# Side-chain replacements in a minibinder against ClpS

The target was the ATP-dependent Clp protease adapter protein ClpS from Planctomycetota, possibly just one domain of it. In bacteria, ClpS delivers substrates to the ClpAP protease.

Target sequence: MGRTPFLSNAGVTTKPKPVEETHTRHLPPYNVILENDDDHSMQFVVEVLCKALSVAVERAVAFMLEAHESGRAVVWTGPKEVAELKLEQIQTFHEVRQSDGKKLGPVGCTIEPAPGP

Starting binder, 75 residues: MSEKERRHIEENVLVLRAPLEEFKRRLRERGDEEAIRRAERAFERLERAVREGASSEEALRYMIAFYFLLLRALQ

Here is the predicted structure of the unmutated complex.
Amino acid sequence: MGRTPFLSNAGVTTKPKPVEETHTRHLPPYNVILENDDDHSMQFVVEVLCKALSVAVERAVAFMLEAHESGRAVVWTGPKEVAELKLEQIQTFHEVRQSDGKKLGPVGCTIEPAPGP
Amino acid sequence: MSEKERRHIEENVLVLRAPLEEFKRRLRERGDEEAIRRAERAFERLERAVREGASSEEALRYMIAFYFLLLRALQ
């Protein structure tokens, strides 16, 4: 069993880099989008968000609830290259479903250009 | 509730057992037996709600309450 990873992974809770930085004038910021997911457990989704986005559990739960209620949630916004890294990080985690041992695909997640100011 | 939704909820409850036992272990190390009992009762309420046919939204609310109960108990 070991540690309680999703709680112990709440290192620094910082906001995403503001989209008002001058570097964003040449390239649009990107949103990282969590899709509603009926295949993965709630605990797994929360753990992935905490690890990939460096957010506290409370924030990860809020994102998951928004995705459940609205079908999708914007969980991070910033430079395209960073959004691509976060998407890649999220996609490296795979849940093994406890009831049948099936290795599931990654959490549903995409990136897209954010609407301009 | 659909059968797929019920199986998904049941999987979520199954997955929560390990974090519950880890939190109880850490609370036991601190001697906080009342927090252990609160966590056990909260998990039992979740299990009962699922057994009695709680909707997906009801089950989700119980699961969220359970997560926050555990988090507060460890602070």

The site on ClpS combined a helical surface with two loop segments. The helices presented hydrophobic M42, V46, V57, V61, M64 and L65 alongside polar Q43, E58 and H68. The loops were polar, one running from D37 to S41 and the other carrying E95, R97, Q98 and S99.

All structures and binding outcomes here were computed, and none was measured. Each mutant was made from, and compared with, the best design so far, which I call the template. The first template was the starting binder, which could not be placed on ClpS with confidence.

## E22Q

The E22Q mutant was classed as reducing predicted affinity, and the template stayed as it was. The replacement removed a negative charge from binder helix 1 with little change in size. Neither version had a reliable pose, so there were no contacts to explain the loss.

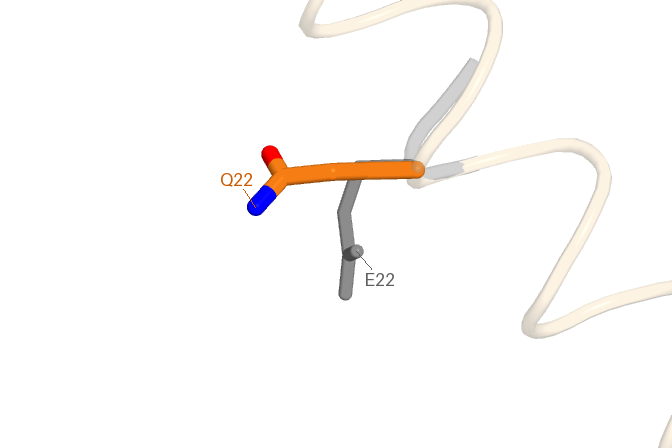
E22Q, with the old binder laid onto the new pose, the old side chain gray and the new one orange; target residues, blue in these close-ups, are too distant to be drawn here. Dashes in these pictures mark polar contacts in a single prediction; the discussion ignores those that don't recur across predictions.

## P19H

Against the template, P19H won on predicted binding by a wide margin and was carried forward. The binder now had a well-defined pose, with H19 resting against target Q43. Proline lacks a backbone amide hydrogen and tends to distort a helix, so removing it may have restored the shape of helix 1. This mutant could not separate that effect from the value of the new contact.

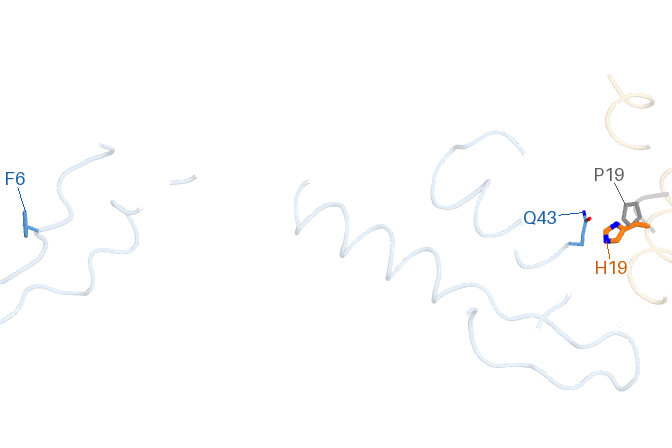
P19H, with target F6 and Q43.

## Y67S

The Y67S replacement seemed to hurt modelled binding and was dropped. On binder helix 3, the tyrosine had lain across target M42, Q43 and V46, whereas serine offered only a hydrogen bond to Q43. A close approach of like charges, binder E57 and target E69, also disappeared. Apparently neither that relief nor the hydrogen bond made up for the ring's broad packing surface.

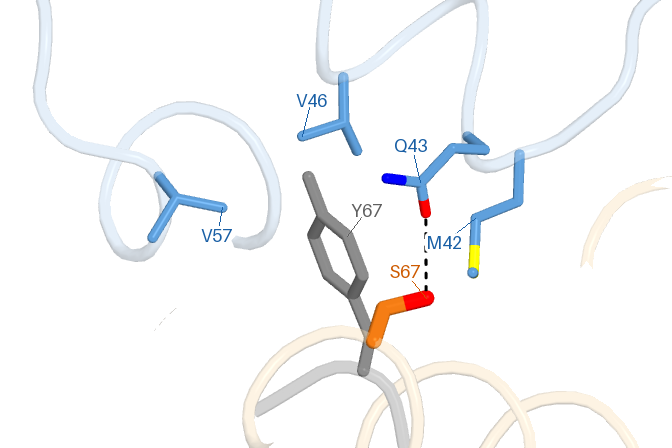
Y67S, with target M42, Q43, V46 and V57.

## L60Y

The L60Y mutant's predicted binding roughly paralleled that of the template, which kept its leucine. From helix 3, L60 had contacted target M42, L65 and H68, and tyrosine retained only H68. Elsewhere, binder R72 gained a salt bridge to target E58, which may have offset the lost hydrophobic packing.

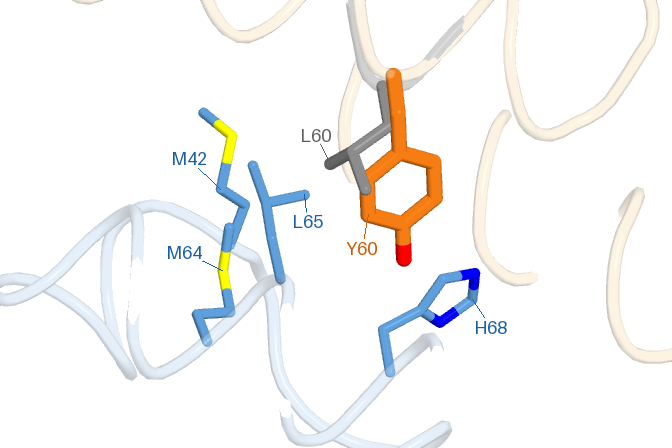
L60Y, with target M42, M64, L65 and H68.

## E11A

E11A came out as strongly affinity-reducing in the prediction and was set aside. The glutamate on binder helix 1 had lain along target R97, Q98 and S99, hydrogen-bonding to the backbone of Q98 and S99 and to the S99 side chain. With alanine, the binder had no dependable pose. A carboxylate is a good acceptor for backbone amides and a serine hydroxyl, and a methyl group presumably left this loop without an anchor.

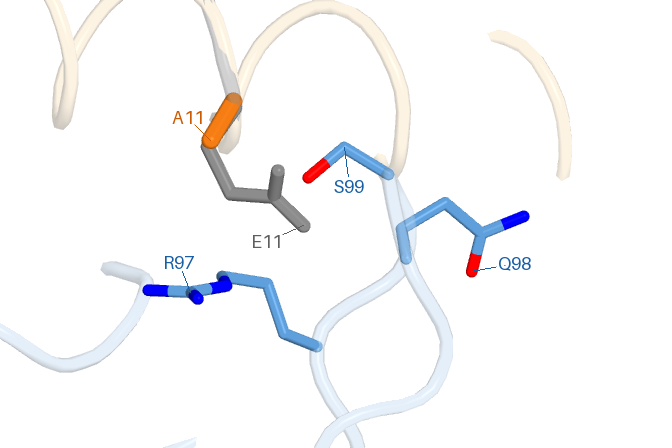
E11A laid onto the earlier design's pose, with target R97, Q98 and S99.

## E11D

Against the template, E11D was predicted to lose on binding, so glutamate stayed. Aspartate still touched target R97 and hydrogen-bonded to S99, but the bonds to the loop backbone were gone, as was the contact between binder L14 and target Q98. The penalty was milder than with alanine. I read this as the carboxylate doing part of the job, with glutamate's extra methylene needed to reach the backbone.

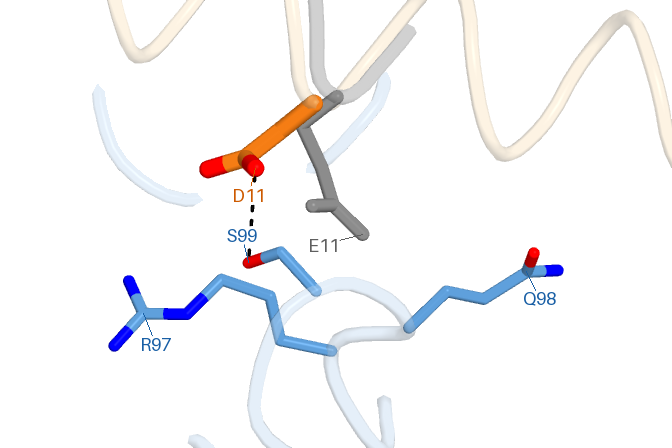
E11D, with target R97, Q98 and S99.

## L60M

The L60M replacement seemed to make little difference to computed binding and was not adopted. Methionine kept the leucine's contacts with target L65 and H68 but gave up M42. As with tyrosine, a side chain long enough to meet H68 appeared to be acceptable here even without the M42 contact.

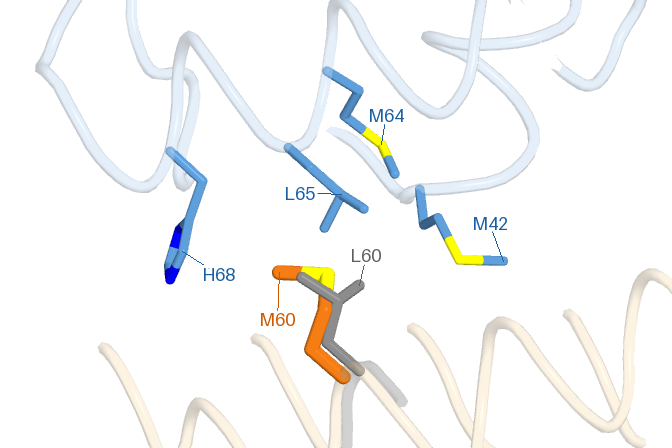
L60M, with target M42, M64, L65 and H68.

## H8K

In predicted binding, H8K fell far short of the template and was discarded. The histidine on binder helix 1 had sat against target D38 and H40 and hydrogen-bonded to the H40 backbone. Lysine touched the same residues but bonded to the backbone of target D37 instead. Farther away, binder V15 lost target S41, and binder F68 lost target V57.

A positive charge might look attractive beside an aspartate-rich loop. The distant losses suggest that geometry mattered more, with the compact histidine ring helping to set how the whole binder sat.

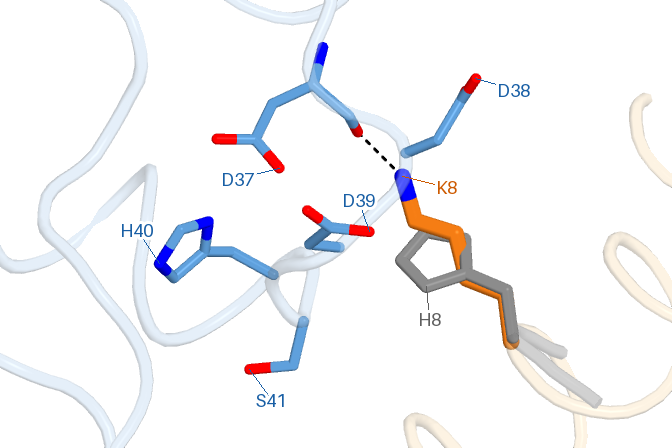
H8K, with target D37, D38, D39, H40 and S41.

## L14A

L14A was classed as sharply lowering expected affinity, and leucine was retained. Binder L14 had leaned on target Q98 and S99, and the alanine mutant could not be positioned reliably. Even polar residues have surfaces that a leucine can cover. This one, about a helical turn from binder E11, may also have sheltered the glutamate's hydrogen bonds from water.

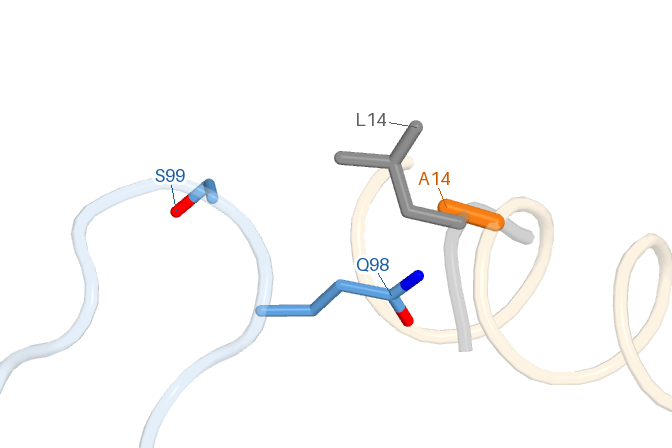
L14A, with target Q98 and S99.

## L16Y

Against the template, L16Y lost heavily on modelled binding and went no further. Binder L16 had only grazed target M42 and Q43, yet with tyrosine there was no convincing pose. Such faint contacts do not explain so large an effect. Possibly the ring had too little room, either against ClpS or within the binder itself.

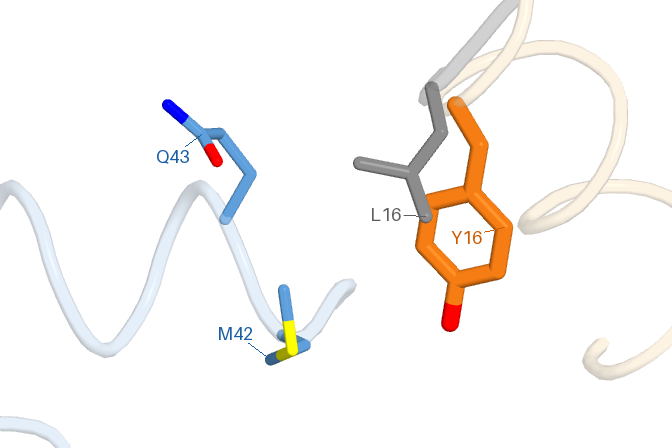
L16Y laid onto the earlier design's pose, with target M42 and Q43.

## N12Q

The N12Q replacement appeared to hurt predicted binding badly, leaving the template unchanged. Binder N12 had nestled against target S41 and hydrogen-bonded to the backbone of M42. Glutamine made no consistent contact with ClpS, and the binder took up a different pose. Both side chains end in an amide, so the likely problem was length, since a backbone partner has little freedom to accommodate an extra methylene.

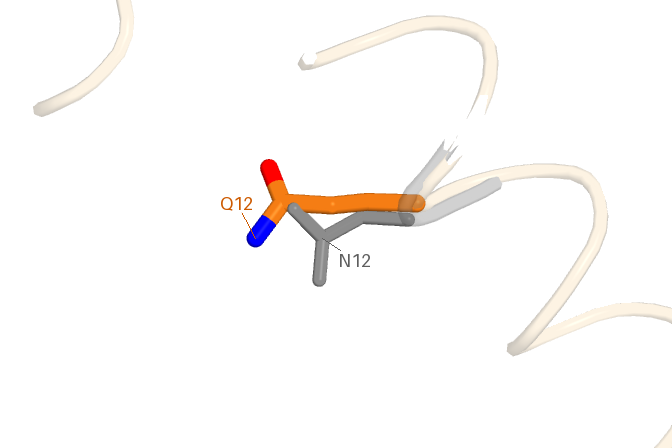
N12Q, with the old binder laid onto the new pose and no target residue near enough to be drawn.

## V15L

The V15L mutant greatly underperformed the template in computed binding and was not kept. The valine on binder helix 1 had rested on target S41, while leucine left the binder's placement uncertain. Leucine is also hydrophobic and generally favors helices more than valine does, which points to shape as the trouble. Its longer side chain probably did not fit between the two proteins.

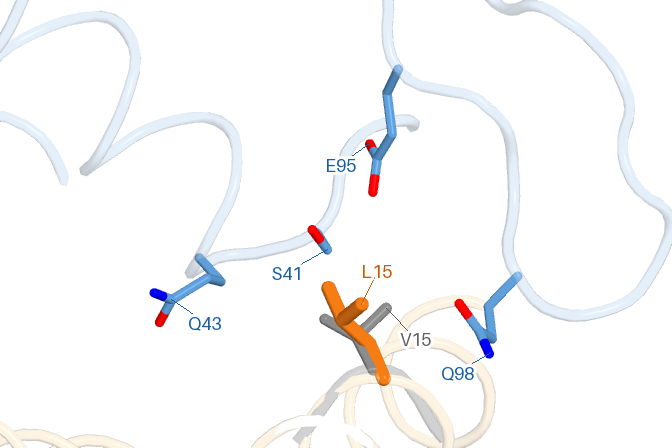
V15L laid onto the earlier design's pose, with target S41, Q43, E95 and Q98.

## Y67R

Y67R was rated as greatly reducing predicted affinity, so tyrosine remained. Arginine still lay against target M42 and Q43 and added a hydrogen bond to Q43, but it lost V46. Binder F68 also came away from target V57. Serine and arginine had now both bonded to Q43 and both fared worse, suggesting that this partly hydrophobic patch was better served by an aromatic face. Arginine's charge may have added to the cost.

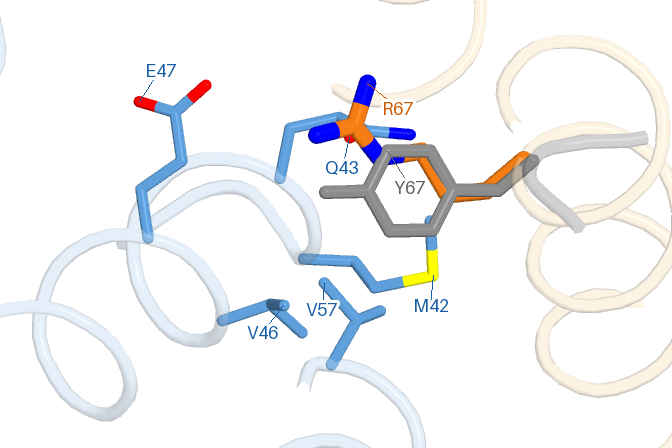
Y67R, with target M42, Q43, V46, E47 and V57.

## F68H

Against the template, F68H was expected to bind far more weakly, and it was dropped. The phenylalanine on binder helix 3 had covered target V57, E58 and V61. In the mutant the pose shifted, and the new histidine met target L65 and hydrogen-bonded to target E69.

Binder V15, H19 and F23 picked up target Q43, V46 and V57, respectively. Meanwhile, binder H8 and N12 lost their packing against target D38 and S41, and binder E11 lost its bond to the target Q98 backbone. The polar ring seems to have suited the two target valines poorly, favoring an arrangement that loosened the hold on both loops.

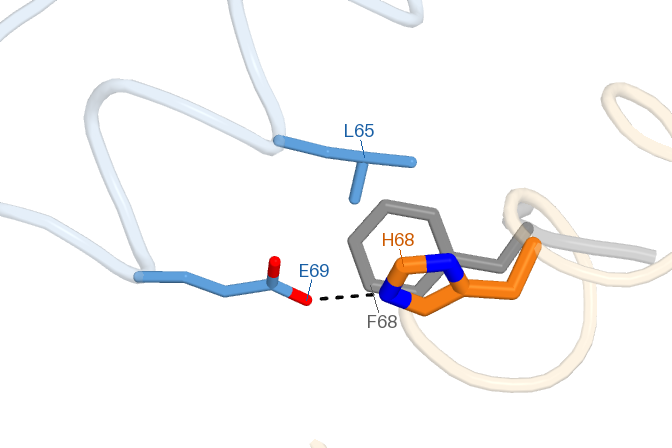
F68H, with the old binder laid onto the new pose and target L65 and E69 drawn.

## L60V

The L60V replacement seemed to do serious harm to modelled binding and was not carried forward. Where leucine had packed against target M42, L65 and H68, valine only brushed them. Leucine, methionine and tyrosine all reached H68 and performed similarly, so insufficient length is the simplest reading. Valine's lower helix propensity may have contributed.

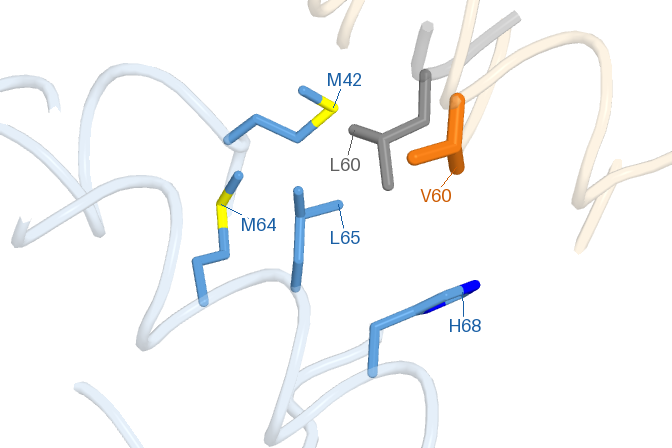
L60V, with target M42, M64, L65 and H68.

## F68M

The F68M mutant outperformed the template in predicted binding and took its place, now carrying P19H+F68M. Methionine kept contact with target V57 and E58 but not V61. Packing around target M42 was also rearranged, with binder L16 and I64 engaging it as binder M63 withdrew. A flexible nonpolar side chain may have let the helices settle more comfortably while preserving the hydrophobic character that histidine lacked.

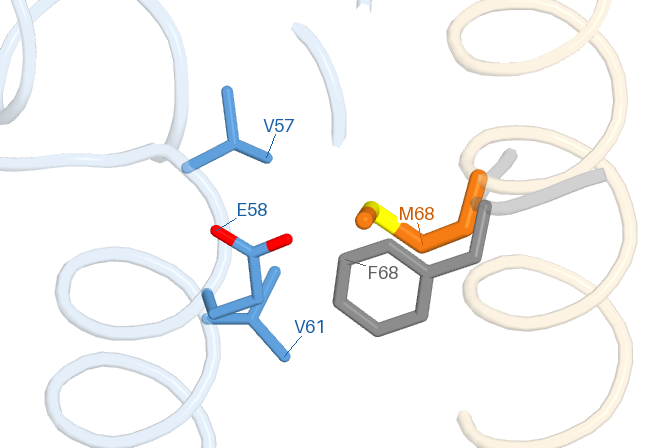
F68M, with target V57, E58 and V61.

## V15H

V15H was classed as strongly affinity-reducing in the model, and the new template stood. The valine's contact with target S41 gave way to a complex with no trustworthy pose. Histidine and leucine differ in polarity but both exceed valine in size, so their shared result strengthened the case for a tight space at binder position 15.

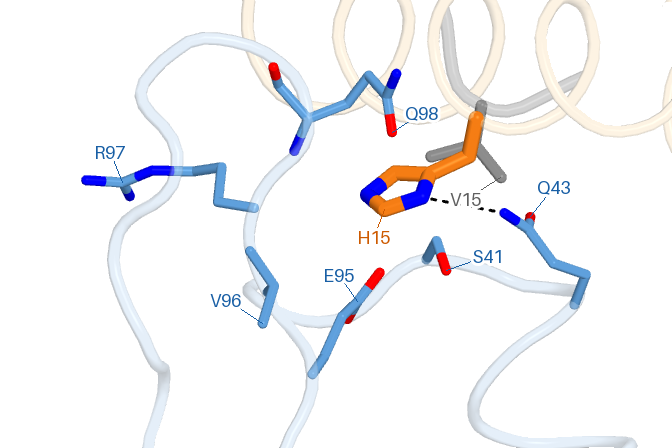
V15H, with target S41, Q43, E95, V96, R97 and Q98.

## V15A

Against the template, V15A lost by a large margin on predicted binding, and valine stayed. Alanine only skimmed target S41, Q43 and Q98. Binder Y67 gained contact with target V46, but binder E11 lost its bonds to the backbone of target Q98 and S99, along with its packing against S99. With both larger and smaller residues disfavored, valine appeared to act as a fitted spacer that helped keep E11 aligned with its loop.

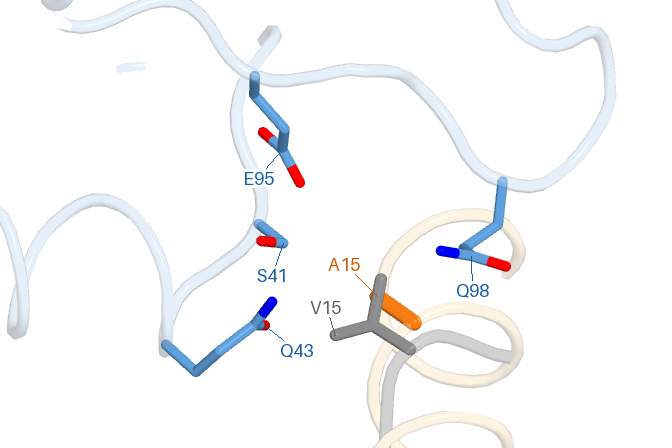
V15A, with target S41, Q43, E95 and Q98.

## E57T

The E57T replacement seemed to help computed binding and was taken into the template. The glutamate on binder helix 3 had made only marginal contact with target H68 and E69, whereas threonine hydrogen-bonded to H68. The replacement also removed a negative charge near the acidic E69. Either effect could account for the gain, and this mutant did not distinguish them.

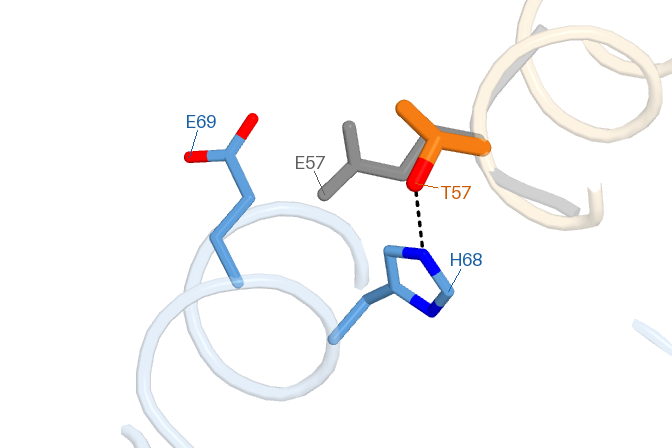
E57T, with target H68 and E69.

## P19H+E57T+F68M

The best design overall carried P19H+E57T+F68M. Its predicted binding was far better than that of the starting binder, and its interface was modelled with confidence.

Final sequence: MSEKERRHIEENVLVLRAHLEEFKRRLRERGDEEAIRRAERAFERLERAVREGASSTEALRYMIAFYMLLLRALQ

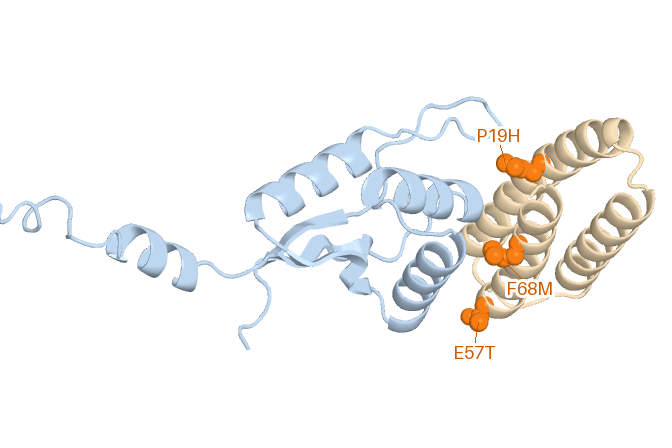
The whole final complex, with ClpS pale blue, the binder pale orange and the side chains of P19H+E57T+F68M as orange spheres.

## What ClpS wants from a binder

Along binder helix 1, the predictions favored precisely sized side chains that hydrogen-bond to the target backbone. H8 bonded to target D38 and H40, E11 to target Q98 and S99, and N12 to target M42. Around them, L14 covered target Q98 and S99, V15 fitted against target S41, and L16 met target M42. Histidine at binder position 19, against target Q43, was much preferred to proline.

Along binder helix 3, they favored mostly hydrophobic side chains with enough reach. Position 60 accepted leucine, methionine or tyrosine against target H68. Position 67 did best with tyrosine over target M42 and Q43, and position 68 with methionine against target V57 and E58. At position 57, a neutral threonine bonded to target H68 was preferred to glutamate. Binder I64 contacted target M42, V61, M64 and L65, and binder L71 contacted target V57, but neither was varied, so their importance remained untested.

The predictions argued against lysine at binder position 8, shorter side chains at 11, 14 or 60, a bulky ring at 16, serine or arginine at 67, and histidine at 68. They also called for caution with conservative replacements on helix 1, where E11D, N12Q and V15L each changed a side chain by a single carbon and each weakened predicted binding.